Interviewer: A methionine on a target helix sits amid the nonpolar side chains of this site, with charged residues around the rim. The target is a putative bacterial pre-16S rRNA nuclease.

Its sequence is: MRIMSLDYGDKRIGVAVSDEQGSIAGPLTVIQRESMKKDLQRINELVETYGVARLVVGLPLNMDGSRGETAAKVEKFVNRLKGRVKVPVVYWDERLTSKIAANTLREANARKTRETGTLDKMAAVIILQSYLDQHD

The starting 81-residue minibinder is: SLEMYAEAARKFADPKKQKEVQEYWDEKKGLLGAIMQIFVDNVKKAGDKIGEPEIQQFVAMYLNFFRKFIDEIADIILAEN

The predicted pose of the binder on its target:
């Protein structure tokens, strides 16, 4: 089954996709955020175009498990996303990645408001590959 | 293009451009390193299947990403100040 991941940000959403066997993750694209409605429409278009069976959304909890401001924004976005797409949407707890990758994701999340280039989709790859590796 | 990279190389002698590239690298190196490790691990996982068309497409996705990263560095160097 093909799985897609999202890395939510205030300005951009990183997108990664798996192979058909759900074994390896690859960087797909970055959505430049415009409005909630347009952003959700673009995600649904990607889900349909790539024949995605499941969406995985990174949930950036604090290390103690508490919800920060970013995690709350992600949850609000996902509640709307579930109403728009026809596939299951699940969270991935970013603390479950490897220690090095988890630190990298936290630093990348803290810097998402910066004007940065094409690397934004790579957080989505880290999320998706970590999900695939645990569910292998 | 090679011409773009040659011009960037000449402009990179400017210490201001060197500092801007260093700052960009310092910001991105954690993420880039993690992605390089994932790429290497996936190539190993593919093993003899590396020649299969879908696996080749995923390798191309990673290589295109690394190319775009290098193009961003060139863009920083070539930007007018």

How do they meet?

Designer: The binder's second and third helices cover that methionine, M122, and extend across the target's strands and loops nearby. Every structure and outcome here is a computational prediction about the interface, not a measurement.

Interviewer: Binder Y62 lies against target A25, G26 and P27 and hydrogen-bonds to the A25 backbone. What does Y62V do?

Designer: It ranks worse than the start. The variant has no reliable pose, but valine is probably too short to cover that strand, and it has no hydroxyl for the bond.

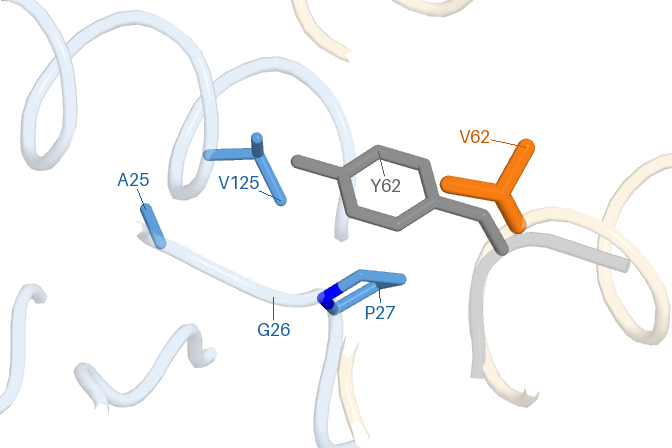
Y62V laid onto the earlier design's pose, with the old side chain gray, the new one orange, and target A25, G26, P27 and V125 blue. Throughout, dashed lines are the polar contacts of just the one model drawn; the text counts only contacts that most of the models share.

Interviewer: Binder E54 forms a salt bridge with target R2 and bonds to the E20 backbone, close to the like charges of D19 and E20. What about E54H?

Designer: It is predicted to weaken binding. Its placement is uncertain, though a mostly neutral histidine would presumably lose the attraction to R2.

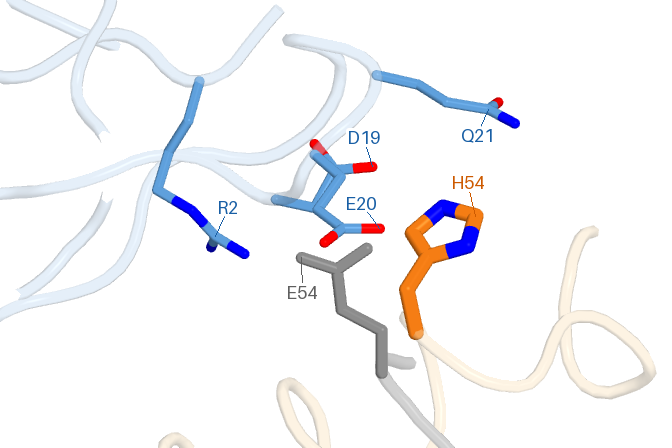
E54H beside target R2, D19, E20 and Q21.

Interviewer: And K45Y? The binder's lysine pairs with target D133 and hydrogen-bonds to the S23 backbone.

Designer: That variant is expected to be a weaker binder. No dependable pose emerges, so I can only infer that tyrosine cannot replace the charge pairing.

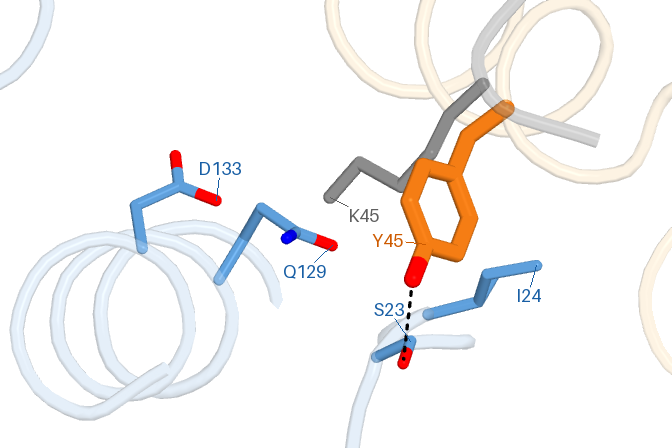
K45Y with target S23, I24, Q129 and D133.

Interviewer: On the binder's second helix, K28 rests against target L119. How does K28N fare?

Designer: It ranks better than the start and becomes the current lead. Asparagine still touches L119, and binder E27 gains a backbone hydrogen bond with target R111, while binder K68 and F69 lose their packing against target T118 and L119. Removing a positive charge near the target's arginine-bearing loop may let the helix settle there.

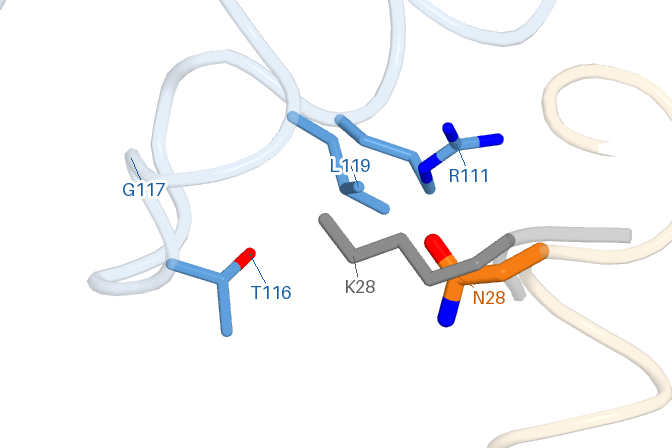
K28N near target R111, T116, G117 and L119.

Interviewer: In that lead, binder Y62 bonds to the target's A25 backbone and touches G26, P27 and V125. What happens with Y62L?

Designer: It is predicted to diminish binding sharply, and the variant cannot be placed with confidence. Taken with valine, this suggests that a nonpolar side chain alone cannot stand in for the ring and hydroxyl.

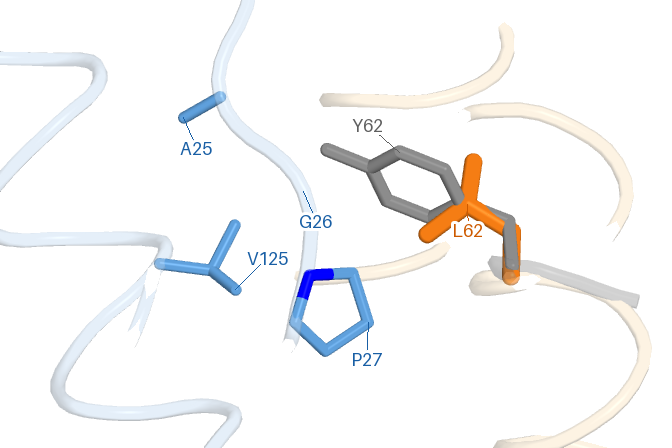
Y62L laid onto the earlier design's pose, with target A25, G26, P27 and V125.

Interviewer: K68, on the binder's third helix, sits near target K121. What does K68E do?

Designer: It is predicted to strengthen binding, and joins K28N in the current lead. E68 forms a salt bridge with K121, so turning repulsion into attraction is the likely reason. Meanwhile, target R114 loses its salt bridge with binder E27 and gains contact with binder I76.

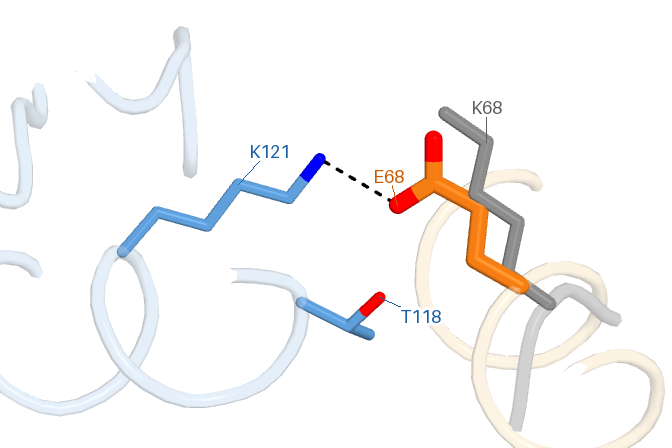
K68E beside target T118 and K121.

Interviewer: Binder N42 touches target I24 and hydrogen-bonds to Q129. How about N42I?

Designer: It ranks far worse. Isoleucine keeps the I24 contact but cannot bond to Q129. Despite some new contacts elsewhere, binder N28, L31 and I35 lose touch with target L119, M122 and V125, respectively. The hydrogen bond may help position the whole second helix.

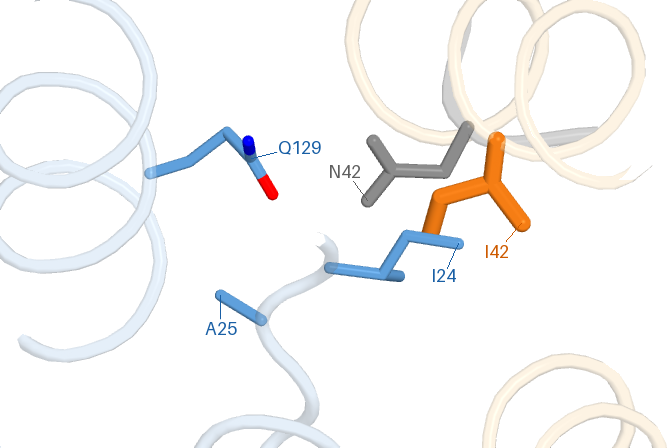
N42I with target I24, A25 and Q129.

Interviewer: Binder I35 nestles against target M122, V125 and I126. What comes of I35V?

Designer: Predicted binding is about the same, so the lead keeps isoleucine. Valine holds M122 and I126 but loses V125. Binder L32 and A34 pick up contacts with M122 and I126, which may compensate.

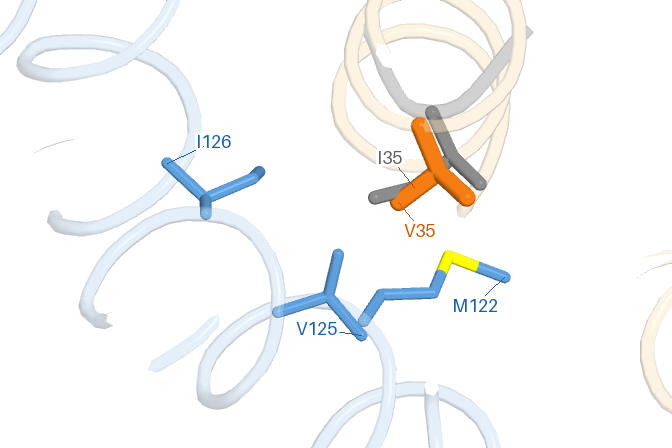
I35V against target M122, V125 and I126.

Interviewer: Binder E27 now leans on target R111. What about E27D?

Designer: It ranks level with the current lead and is not carried forward. D27 makes a backbone hydrogen bond with R111, and binder E72 gains contact with target T116. Either length of acidic side chain seems to suit this loop.

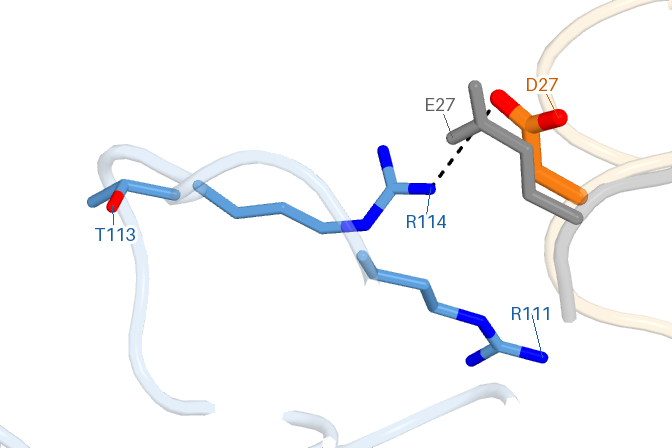
E27D near target R111, T113 and R114.

Interviewer: Binder F65 contacts target T118, L119 and M122. How does F65D compare?

Designer: Expected binding hardly changes, and the lead stands. Aspartate touches target P27 and T118 and forms a salt bridge with K121. That pairing plausibly offsets the nonpolar contact lost with L119 and M122.

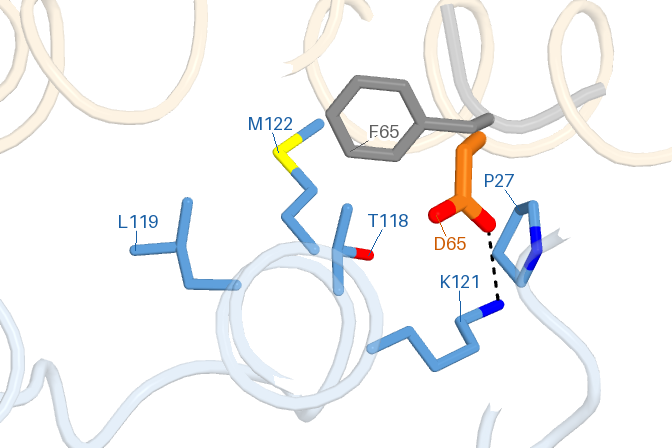
F65D among target P27, T118, L119, K121 and M122.

Interviewer: Binder E54 still pairs with target R2 while lying against the acidic D19 and E20. What does E54K do?

Designer: The variant is expected to be a weaker binder. Lysine finds no lasting contact, even with those acids nearby. The R2 salt bridge and E20 backbone bond apparently outweigh any repulsion the glutamate suffers.

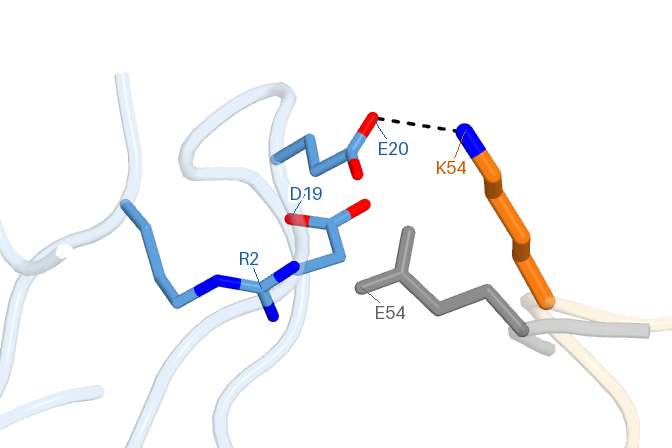
E54K beside target R2, D19 and E20.

Interviewer: And E54S, which puts a small, neutral residue in place of that same partner of target R2?

Designer: It ranks worse than the current lead. Serine makes no stable contact with the target. Histidine, lysine and serine all fall short, which points to the loss of glutamate's interactions as the shared cause.

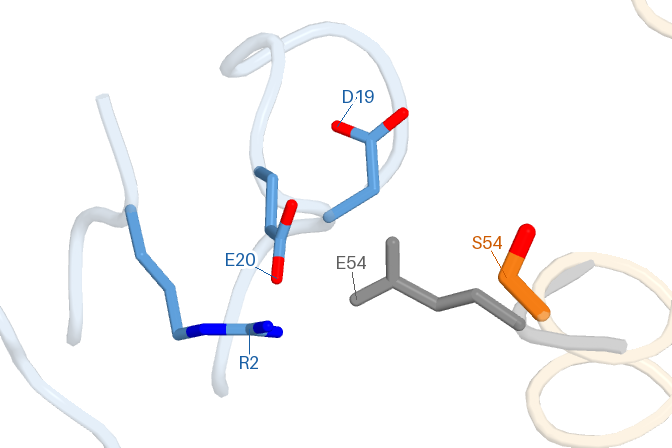
E54S beside target R2, D19 and E20.

Interviewer: I70, on the binder's third helix, has no consistent contact with the target. What about I70F?

Designer: The ranking is essentially unchanged, so I70 stays. Phenylalanine doesn't engage the target either, which probably explains it. Contacts elsewhere shift around target R114, T116 and T118 without a net effect.

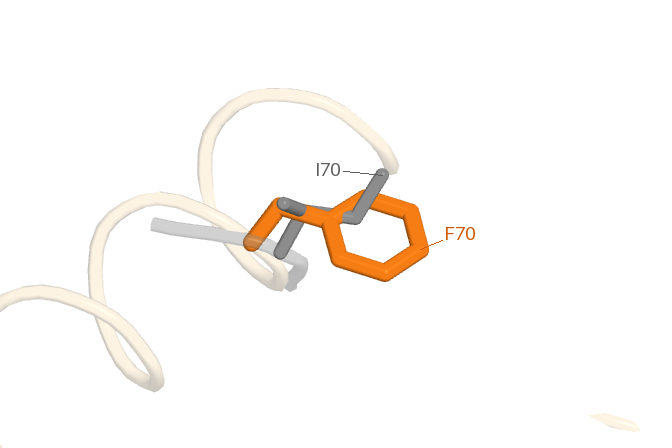
I70F, with no target residue close enough to be drawn.

Interviewer: Binder F58 spreads over target V17, S18, D19, I24, A25 and G26. How does F58M fare?

Designer: It ranks about the same, and the lead retains F58. Methionine reaches only S18, I24 and A25. The contacts don't explain why that smaller footprint costs so little.

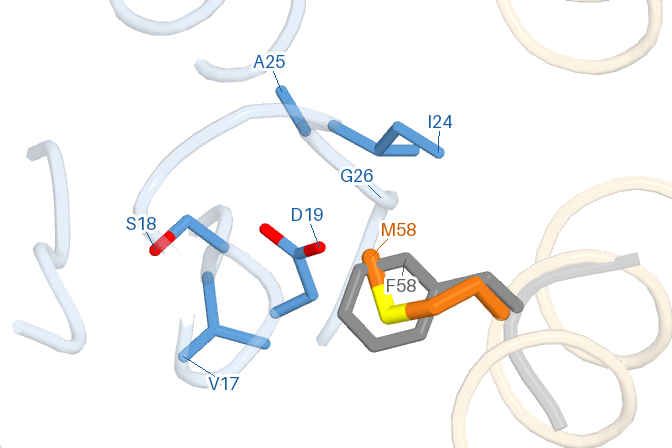
F58M over target V17, S18, D19, I24, A25 and G26.

Interviewer: Back at binder F65, which lies against target T118, L119 and M122, what does F65L do?

Designer: It is predicted to boost binding greatly, and enters the current lead alongside K28N and K68E. Leucine fits against target P27, T118, K121 and M122. Binder Y62 now reaches target V125, and binder E68 both touches and hydrogen-bonds to T118. A side chain smaller than phenylalanine may let the third helix seat better, and leucine, unlike aspartate, keeps nonpolar contact with M122.

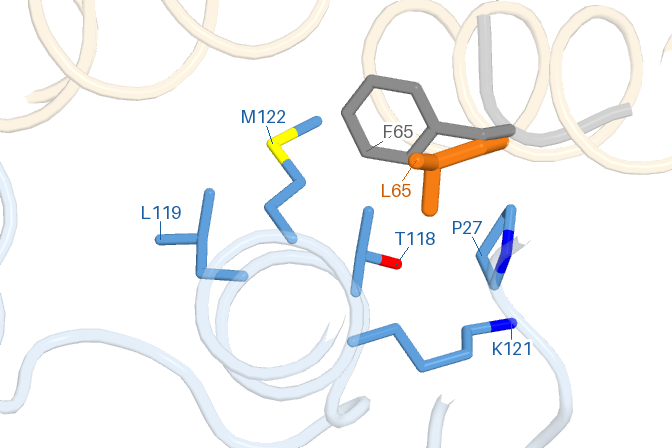
F65L among target P27, T118, L119, K121 and M122.

Interviewer: Binder L31 sits against target T104, L119 and M122. What about L31M?

Designer: Predicted binding holds steady, and the mutation is not kept. Methionine retains T104 and M122 and trades L119 for target A123 and I126, seemingly an even exchange of nonpolar surface.

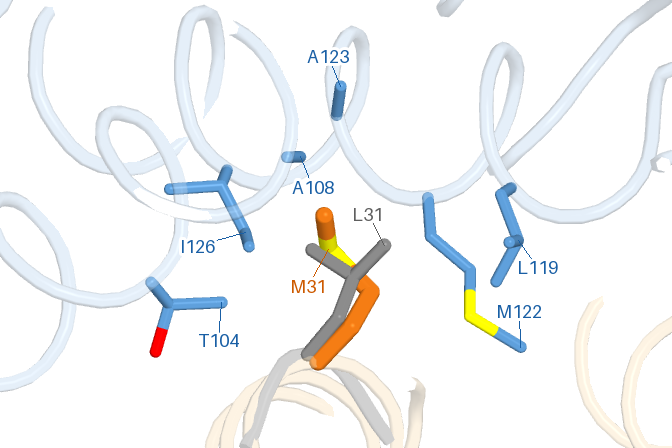
L31M with target T104, A108, L119, M122, A123 and I126.

Interviewer: On the binder's second helix, Y24 rests on target R114. What happens with Y24W?

Designer: That mutation is predicted to weaken binding. Tryptophan keeps no steady hold on the target, perhaps because its larger ring system cannot lie against the arginine as tyrosine does.

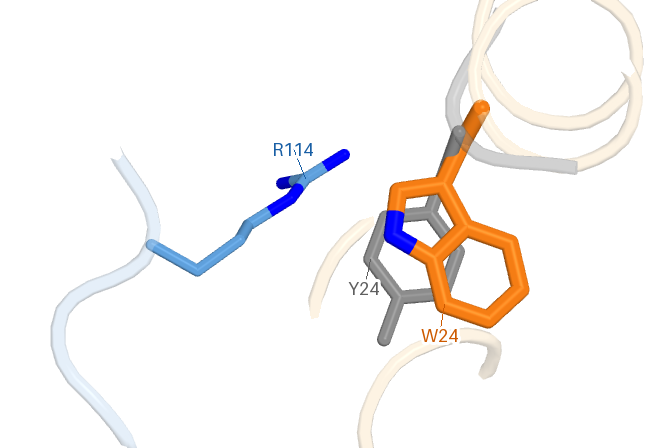
Y24W near target R114.

Interviewer: What about L31I, at the binder leucine that touches target T104, L119 and M122?

Designer: It ranks on a par with the current lead, which keeps leucine. Isoleucine makes the same trade as methionine, giving up L119 for target A123 and I126. This patch appears to accept several nonpolar shapes.

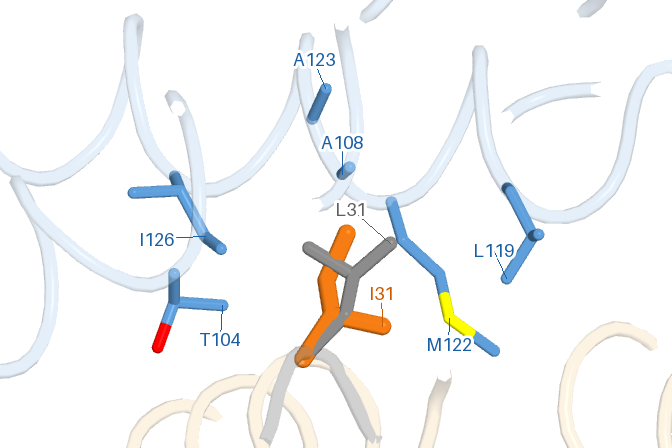
L31I with target T104, A108, L119, M122, A123 and I126.

Interviewer: Binder I55 only grazes target D19 and I24. How does I55K compare?

Designer: It is expected to bind about as well, so the lead is unchanged. Lysine forms a salt bridge with D19, hydrogen-bonds to target Q21 and lies against I24. Those polar contacts may only repay the cost of drawing the groups away from water.

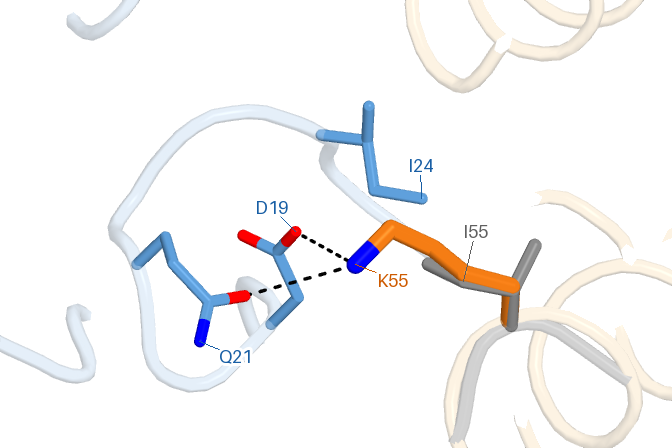
I55K beside target D19, Q21 and I24.

Interviewer: Which design ranks best overall?

Designer: The one carrying K28N, K68E and F65L. It ranks far better than the start, and its interface is predicted with confidence.

Its sequence is: SLEMYAEAARKFADPKKQKEVQEYWDENKGLLGAIMQIFVDNVKKAGDKIGEPEIQQFVAMYLNLFREFIDEIADIILAEN

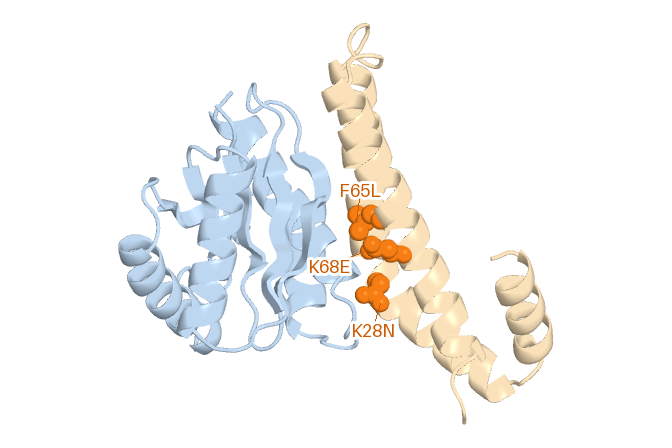
The whole final complex, with the target pale blue, the binder pale orange and the side chains that differ from the start as orange spheres.

Interviewer: So what does this target want from a binder?

Designer: The predictions favor a nonpolar center of moderate bulk. Binder L31, I35 and I38 cover the target helix bearing M122, V125 and I126, and leucine at binder position 65 suits the space between target P27 and M122 much better than phenylalanine or aspartate. There is some latitude: the binder tolerates methionine or isoleucine at 31, valine at 35 and methionine at 58.

Around that center, they favor specific polar partners. On the binder, that means tyrosine at 62 for the target's A25 backbone, asparagine at 42 for Q129, lysine at 45 for D133, and glutamates at 54 and 68 for R2 and K121. Near the target's R111 and R114 loop, they prefer asparagine to lysine at binder position 28 and tyrosine to tryptophan at 24, with either acid at 27.

They argue against placing a positive charge next to target K121, replacing binder N42 or Y62 with a purely nonpolar side chain, or giving up the salt bridges of binder K45 and E54.